A single lysine juts from a helix of the plasmid maintenance system antidote protein, and three aspartates of an antibody Fv gather around it. Nearby on this target lie a cluster of acidic side chains and a hydrophobic patch. What does such a mixed surface ask of a binder?

The target sequence: MTKLLEEIHPGEILLEDFMKPMGITARQLAADIDVSPSRISDIVNGSRPVTADTALRLGIFFGMEPRFWLNLQSEYDMRIATRNLTDKIAPRIRVFQRVAA

The starting Fv: VH: QVQLVQSGAEVKKPGASVKVSCKASGYTAIIELAHWVRQAPGQGLEWMGRIMLQLGQTKYAPRLQDRVTMTRDTSTSTVYMELSSLRSEDTAVYYCARKYRSRKRPRKPQMYWGQGTTVTVSS VL: DVVMTQSPLSLPVTLGQPASISCKSSQSLLDEFGDNDLNWFQQRPGQSPRRLIYKASIRASGVPDRFSGSGSGTDFTLKISRVEAEDVGVYYCMQDYDDPYTFGQGTRLEIK

Modelled complex:
């Protein structure tokens, strides 16, 4: 691969794969799951993570496992952290070594 | 390798129904949205409707909503389109187009098209 | 329904030269999230369509960078910087802003 792929925030999935195909606005979703509109807009623009609280509310609303959203967030966080763990930082971390008996 | 395989060509008489299938293989998706699009001979493309596989929710083009039904079988990753009360104007190639994201690592959505299913409606 | 109008409908092009296809919508395709809900598809002779561009300007995976999309609101353009033989086919714009989704009439690109 000659170019790094962009990591996909769970908010893009919420927006592009759920809200837009189903005709759900950010205001309507916020009202339906009883959160502020800014929480929804921040999630969909990628500036706010999906927390367990939000995942539970989304799971109830869409009739899906709440862990679907948490798994997406966890994968995203790990990929961002891995990309930010540069060649300079990773070599400074010691590997735990067992002493042979 | 992702592959969409549609059911084979059909010849139907006016008034009959046709059911076209579209099966995906070679992938496991977290989200999938399937569209049906048809193309009459020598003509452009016409959107017929969509179905969201995970939730089963559908939306149909208003011109067709009284005659079209879309269903899915999530266990076989198959979507179906059934068109009833066929007319000669329904003669076309019917395509499924499926937008999906990989389960292992979500990326920009990819769209795949089936090979098309020719449906001929003649007396 | 949103009407999509393409021009030209026939586009003969010399190999290696640029090509440009216009698509105009009967209403704005700019959604509440700031995206232009406009797609470009290519259909080669005897083949299924494939998506080239979505959100007016984002190239789909695997699409060569000689293809680019631009525009906003009601006026959109697909450009091919240098036409190759494999680019022969019919090009369609499509809006996914409002139901039903609608396509332009198609632009037939041929090598002259």

All structures and binding effects described here are computed predictions, not laboratory measurements. Binder residues are marked HC for heavy chain or LC for light chain, with numbering sequential along each chain rather than by an antibody scheme.

The LC surrounds that lysine, target Lys20. The first two HC loops cover target Phe18, Pro21 and Met22, while the third reaches target Glu12 and Asp17. Each mutant is made from, and compared with, the working design, meaning the best so far.

## HC L55I

HC Leu55, in CDR-H2, rests against target Phe18, Met22 and Met64. Does it matter if L55I moves the side chain's branch closer to the backbone?

Result: Predicted binding is essentially unchanged, and leucine stays. Isoleucine reaches only target Met22, but HC Met52 now touches that residue too, and HC Lys99 pairs with target Asp17. These additions may offset the lost packing.

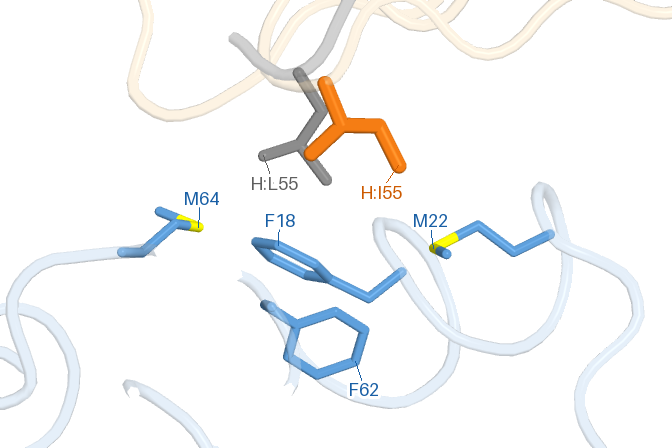
HC L55I, with the old side chain in gray, the new one in orange, and target Phe18, Met22, Phe62 and Met64 in blue. Dashes in these pictures mark polar contacts in a single prediction; only those that persist from model to model count as bonds in the text.

## LC E32I

LC Glu32, in CDR-L1, lies against target Thr25 and hydrogen-bonds to the backbone of target Ala26. What happens when E32I makes this position hydrophobic?

Result: The modelled interaction gets weaker, so glutamate remains. Isoleucine finds no lasting contact, and elsewhere HC Ile31 leaves target Phe68 while HC Met52 meets target Met22. The spot probably suits a polar side chain better.

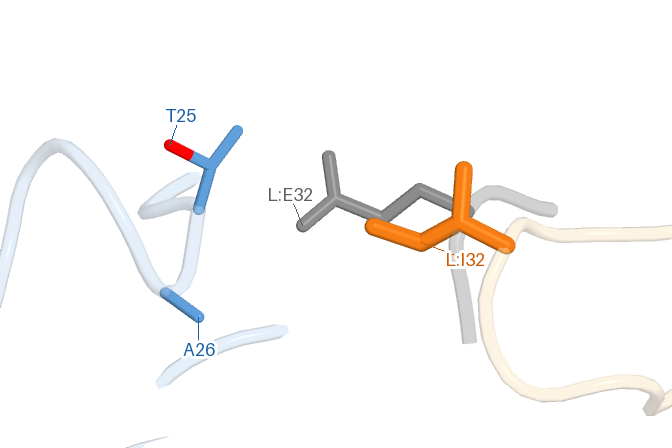
LC E32I beside target Thr25 and Ala26.

## HC R101N

HC Arg101, in CDR-H3, forms salt bridges with target Glu12 and Asp17 and leans on target Ile13. Can the shorter, neutral amide of R101N serve here?

Result: This is a large predicted loss, and the mutant is dropped. No reliable binding arrangement emerges, so there are no new contacts to read. Asparagine presumably lacks both the reach and the charge to join the two acids.

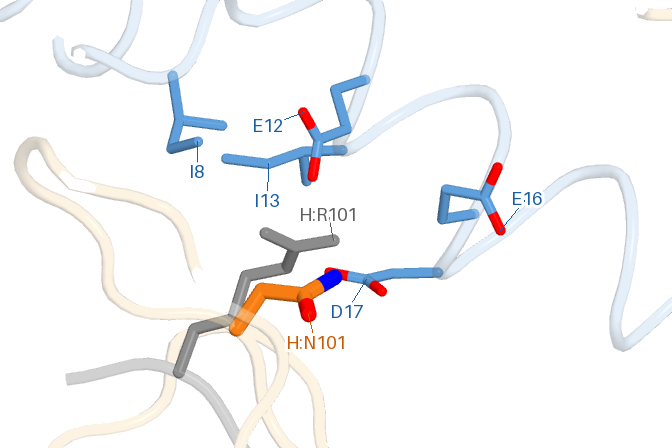
HC R101N laid onto the working design's pose, near target Glu12, Ile13 and Asp17.

## LC E32L

Return to LC Glu32 and its contacts with target Thr25 and Ala26. Leucine branches farther from the backbone than isoleucine does, so how does E32L fare?

Result: The mutation is expected to reduce affinity sharply and is not kept. The Fv cannot be placed on the target with confidence. Both hydrophobic replacements fall behind, suggesting a role for polarity or negative charge, though the contacts do not explain why leucine costs more.

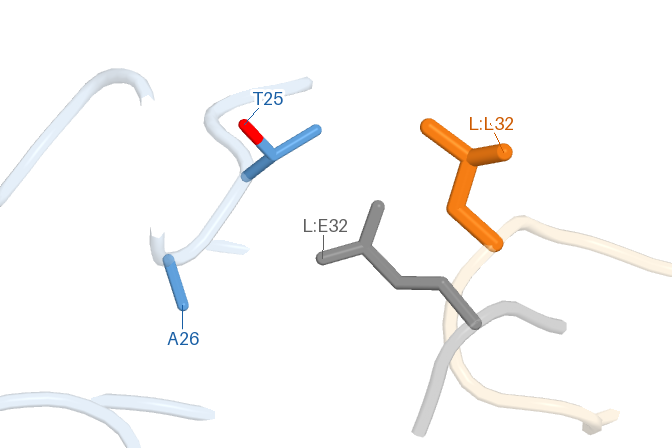
LC E32L with target Thr25 and Ala26.

## HC R101H

Histidine can donate hydrogen bonds and sometimes carries a positive charge. With R101H, can it take over the links from HC Arg101 to target Glu12 and Asp17?

Result: The mutant is far inferior by the score, and arginine stays. Its placement on the target is uncertain. Being shorter and mostly uncharged at neutral pH, histidine is probably a poor partner for two carboxylates.

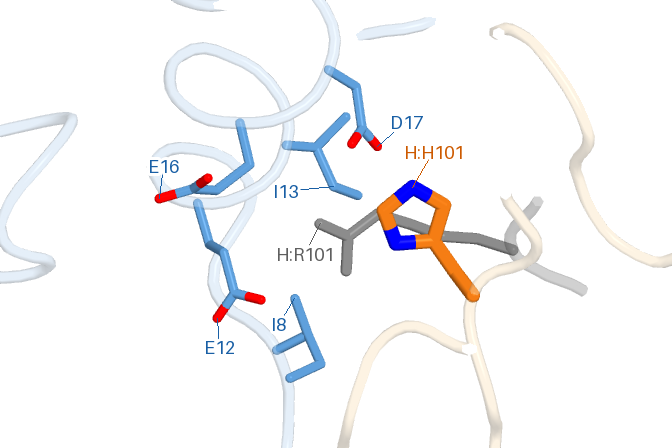
HC R101H superimposed on the working design's pose, beside target Glu12, Ile13 and Asp17.

## LC D37E

LC Asp37 is one of the three CDR-L1 aspartates that form salt bridges with target Lys20. D37E keeps the charge and adds one methylene group. What does the length do?

Result: It brings a predicted gain, and this mutant becomes the working design. LC Glu37 holds the salt bridge and also lies against the lysine. Longer reach may improve the pairing enough to outweigh a new proximity to the negative charge of target Glu16.

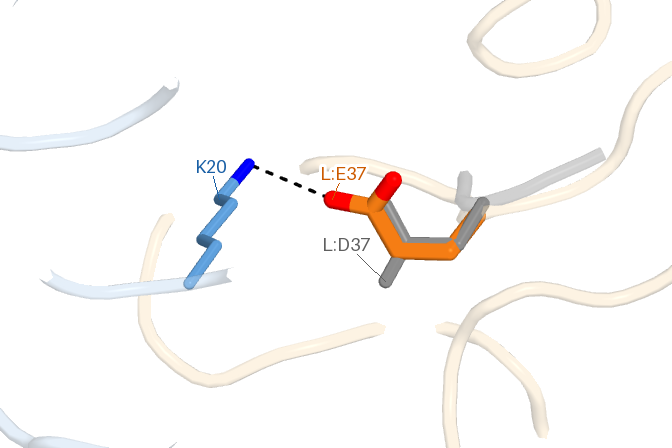
LC D37E next to target Lys20.

## HC R107F

HC Arg107, in CDR-H3, touches target Leu5. What follows when R107F trades its charge for an aromatic ring?

Result: Expected affinity holds level, and the working design stands. Phenylalanine settles against target Ile8 and Arg79, while HC Arg105 gives up its packing on that same arginine. Along with other small shifts, this looks like an even exchange.

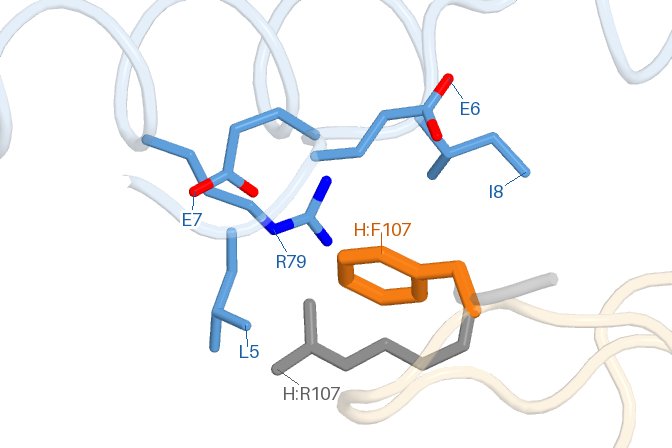
HC R107F among target Leu5, Ile8 and Arg79.

## LC F33M

In the working design, the ring of LC Phe33 contacts target Leu15, Lys20, Ala26 and Val44. How does the flexible hydrophobic chain of F33M compare?

Result: The two are about equal by the score, so phenylalanine is retained. Methionine touches only target Leu15, and LC Glu32 loses its hydrogen bond to target Ala26. The contacts do not explain this tolerance.

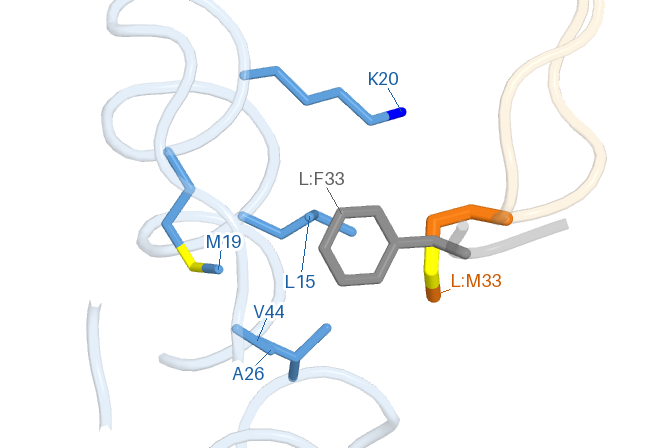
LC F33M with target Leu15, Met19, Lys20, Ala26 and Val44.

## HC R105D

HC Arg105 forms a salt bridge with target Glu7, yet it also rests on target Arg79 and sits near target Arg83. In such mixed company, what does the charge reversal R105D do?

Result: There is no clear predicted gain or loss, and the mutation is set aside. Aspartate makes no persistent contact, while HC Pro106 and Arg107 meet target Ile8. Losing an attraction and two repulsions together may roughly cancel.

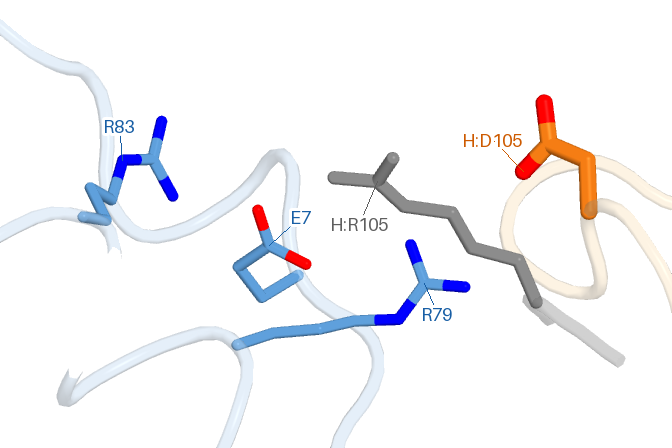
HC R105D with target Glu7, Arg79 and Arg83.

## HC L55W

Consider HC Leu55 again, on target Phe18, Met22 and Met64. What does this patch make of the much larger side chain of L55W?

Result: The modelled interaction is about as strong as before, and leucine stays. Tryptophan keeps those partners, reaches target Phe62 and hydrogen-bonds to its backbone. Losses elsewhere, including the salt bridge from HC Arg105 to target Glu7, may balance the additions.

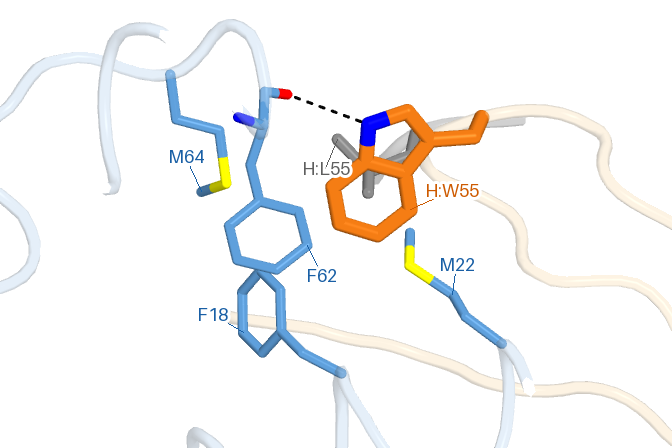
HC L55W against target Phe18, Met22, Phe62 and Met64.

## HC R101L

Besides making its salt bridges, HC Arg101 now lies along target Glu12, Ile13 and Asp17. R101L offers packing without charge. Is that enough?

Result: The modelled interaction gets much weaker, and the mutant is discarded. Leucine touches only target Glu16, and HC Arg105 loses its hold on target Glu7 and Arg79. A hydrocarbon apparently cannot stand in for a cation among these acids.

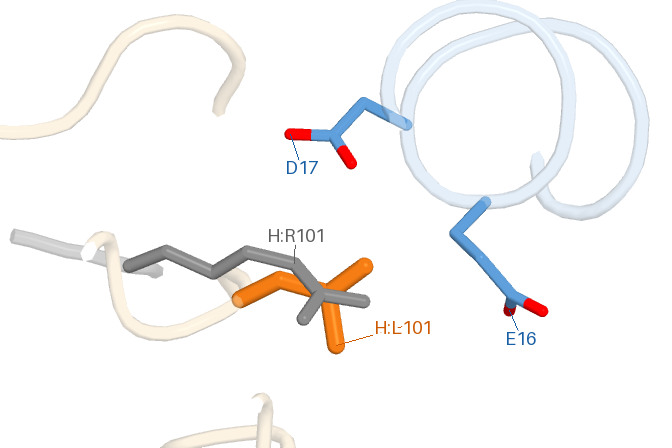
HC R101L near target Glu16 and Asp17, with the old binder laid onto the new pose.

## HC R101N alongside LC Glu37

The working design has acquired LC Glu37 since asparagine was first tried. Does R101N, which removes the bridges from HC Arg101 to target Glu12 and Asp17, behave differently in this setting?

Result: Again the predicted loss is large, and arginine remains. This time asparagine hydrogen-bonds to target Asp17 and the backbone of target Glu16, while HC Arg105 switches from target Glu7 to Glu12. Neutral hydrogen bonds seem unable to replace the double salt bridge.

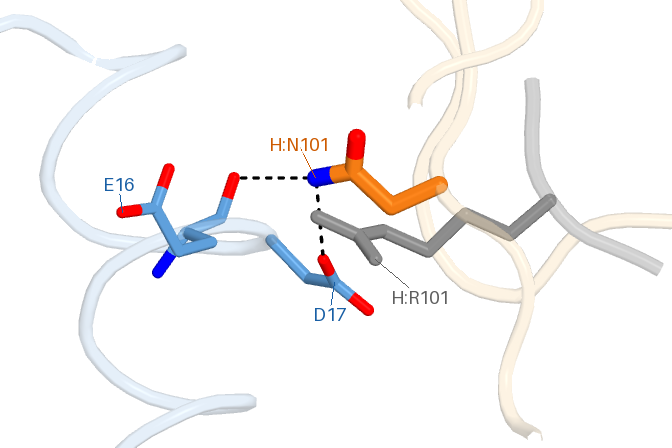
HC R101N beside target Glu16 and Asp17, with the old binder superimposed on the new pose.

## HC R105K

HC Arg105 pairs with target Glu7 and lies close to target Arg79 and Arg83. What if R105K keeps the positive charge but changes its shape?

Result: Predicted affinity hardly moves, and the working design is unchanged. Lysine, like aspartate, has no stable contact with the target. Together the two mutants suggest that this position contributes little on balance.

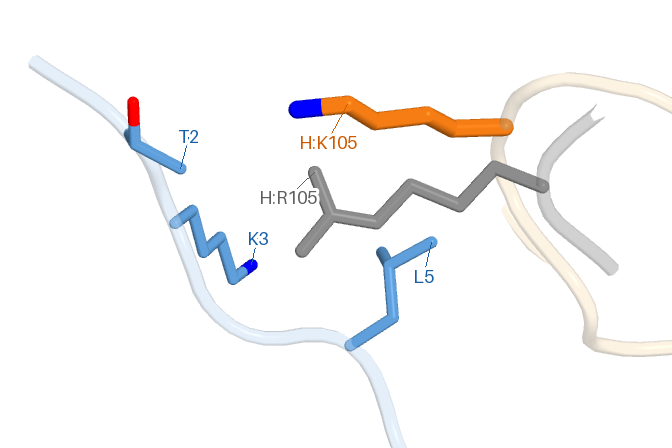
HC R105K with target Thr2, Lys3 and Leu5, the old binder laid onto the new pose.

## HC Q57L

HC Gln57, in CDR-H2, is a polar residue resting on the hydrophobic target Met22. Does making it nonpolar with Q57L change anything?

Result: By the score it is a tie, and glutamine stays. Leucine touches the same methionine and adds nothing new. The contact probably needs only a stretch of carbon chain, which both residues supply.

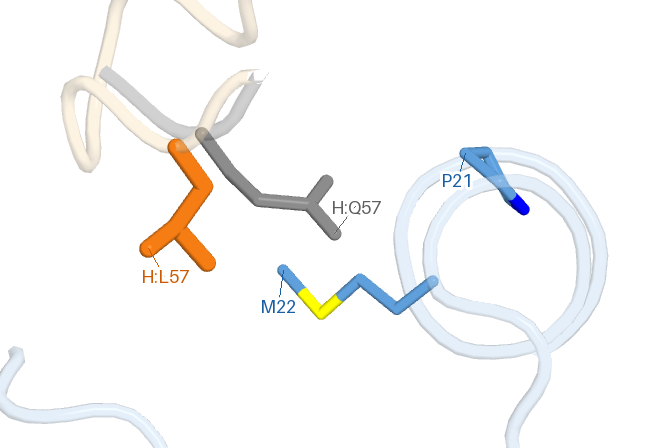
HC Q57L near target Pro21 and Met22.

## HC I30F

HC Ile30, in CDR-H1, only grazes target Ile13, Phe68 and Leu72. What comes of the extra bulk of I30F?

Result: Computed binding is much the same, so the mutation is not carried forward. The ring does settle against target Phe68 and Leu72. Why this closer contact earns nothing is unclear.

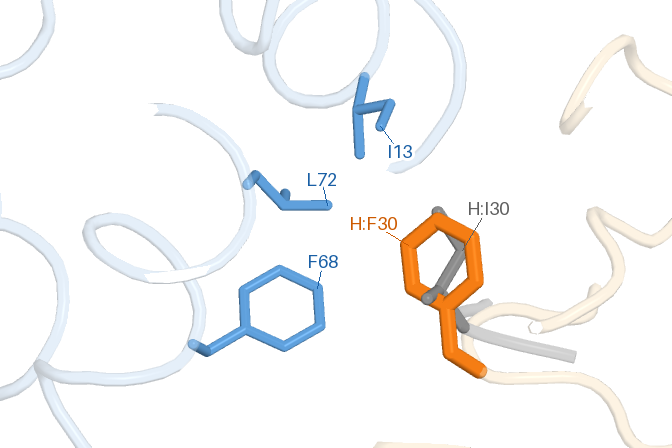
HC I30F facing target Ile13, Phe68 and Leu72.

## HC K104Y

HC Lys104, in CDR-H3, uses its backbone to hydrogen-bond to target Arg79. How does the interface respond when K104Y puts an aromatic side chain there?

Result: The mutation is expected neither to enhance nor to reduce affinity, and lysine remains. Tyrosine makes the same hydrogen bond, while HC Arg107 comes near target Arg79. A bond made by the main chain plausibly depends little on the side chain.

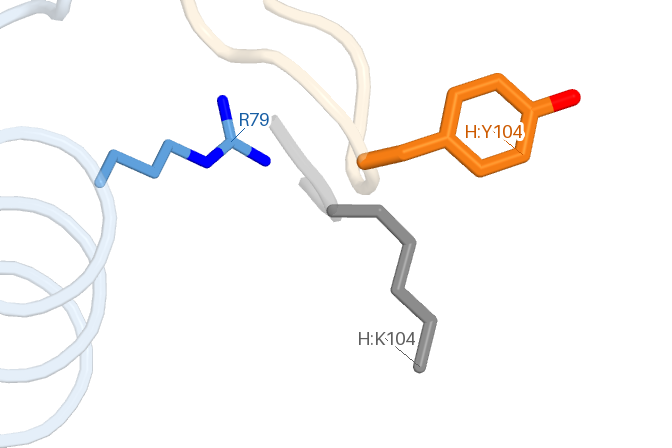
HC K104Y beside target Arg79.

## HC I31V

HC Ile31, in CDR-H1, sits against target Asp17 and Phe18. I31V shortens it by one carbon. Which way does that tip the balance?

Result: The mutant is superior by the score and becomes the working design. Valine keeps both partners and also touches target Ile13, although LC Glu37 no longer lies against target Lys20, keeping only the salt bridge. The smaller side chain may let the loop sit more comfortably on the helix.

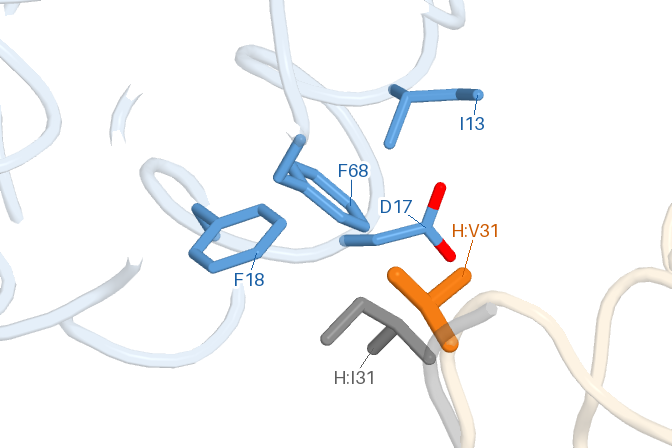
HC I31V among target Ile13, Asp17, Phe18 and Phe68.

## HC L33W

HC Leu33, in the same loop, contacts only target Pro21. What happens when L33W introduces a broad indole ring?

Result: The mutation is expected to enhance affinity and is carried forward. Tryptophan covers target Pro21 and Met22 and hydrogen-bonds to the backbone of target Asp17. HC Met52 and Lys59 also meet target Met22, while HC Leu55 leaves target Phe18 and Met22. The likely advantage is that indole supplies a wide surface and a hydrogen-bond donor together.

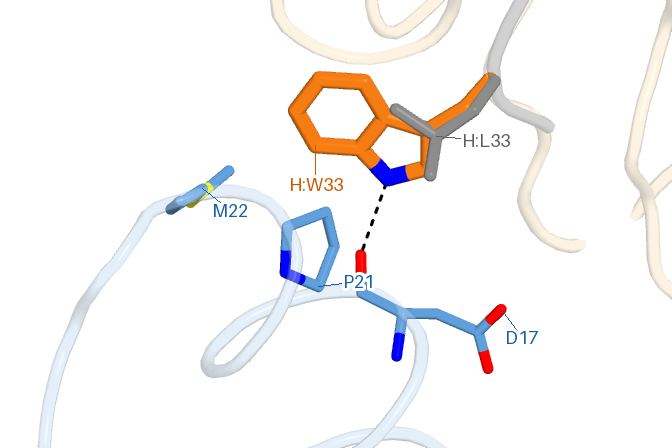
HC L33W with target Asp17, Pro21 and Met22.

## The resulting design

The best design overall combines LC D37E, HC I31V and HC L33W, for a large predicted gain over the start, and its interface is modelled with confidence.

Its sequence: VH: QVQLVQSGAEVKKPGASVKVSCKASGYTAIVEWAHWVRQAPGQGLEWMGRIMLQLGQTKYAPRLQDRVTMTRDTSTSTVYMELSSLRSEDTAVYYCARKYRSRKRPRKPQMYWGQGTTVTVSS VL: DVVMTQSPLSLPVTLGQPASISCKSSQSLLDEFGDNELNWFQQRPGQSPRRLIYKASIRASGVPDRFSGSGSGTDFTLKISRVEAEDVGVYYCMQDYDDPYTFGQGTRLEIK

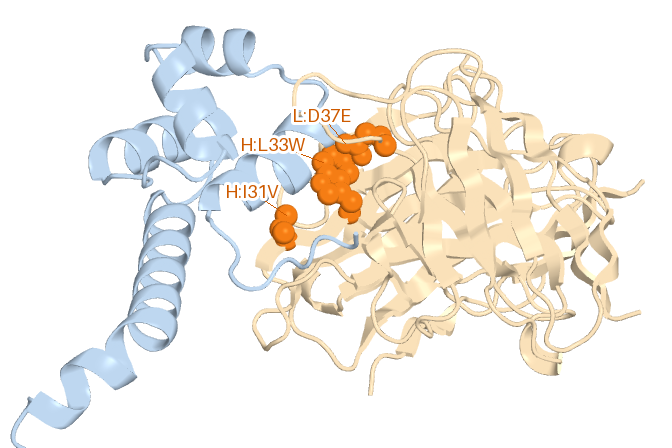
The whole final complex, with the target in pale blue, the binder in pale orange and the side chains that differ from the start as orange spheres.

## What does this target want?

The predictions favor arginine at HC position 101, bridging target Glu12 and Asp17. Around target Lys20 they favor an acidic cluster of LC Asp31, Asp35 and the longer Glu37. Along the helical stretch from target Asp17 to Met22, they favor a compact valine at HC position 31 and a tryptophan at HC position 33, with HC Arg50 hydrogen-bonding to the backbone of target Pro21.

The substitutions to avoid are asparagine, histidine or leucine at HC position 101, and isoleucine or leucine at LC position 32. Glutamate is the preferred choice of those tried at that LC position, even though its hydrogen bond is absent from the final model.

The mutations tried at HC positions 57, 104, 105 and 107 and at LC position 33 leave predicted binding about level. So do larger rings at HC positions 30 and 55, despite their added contacts. On this surface, the predictions favor matched charge and well-fitted side chains along the helix over bulk alone.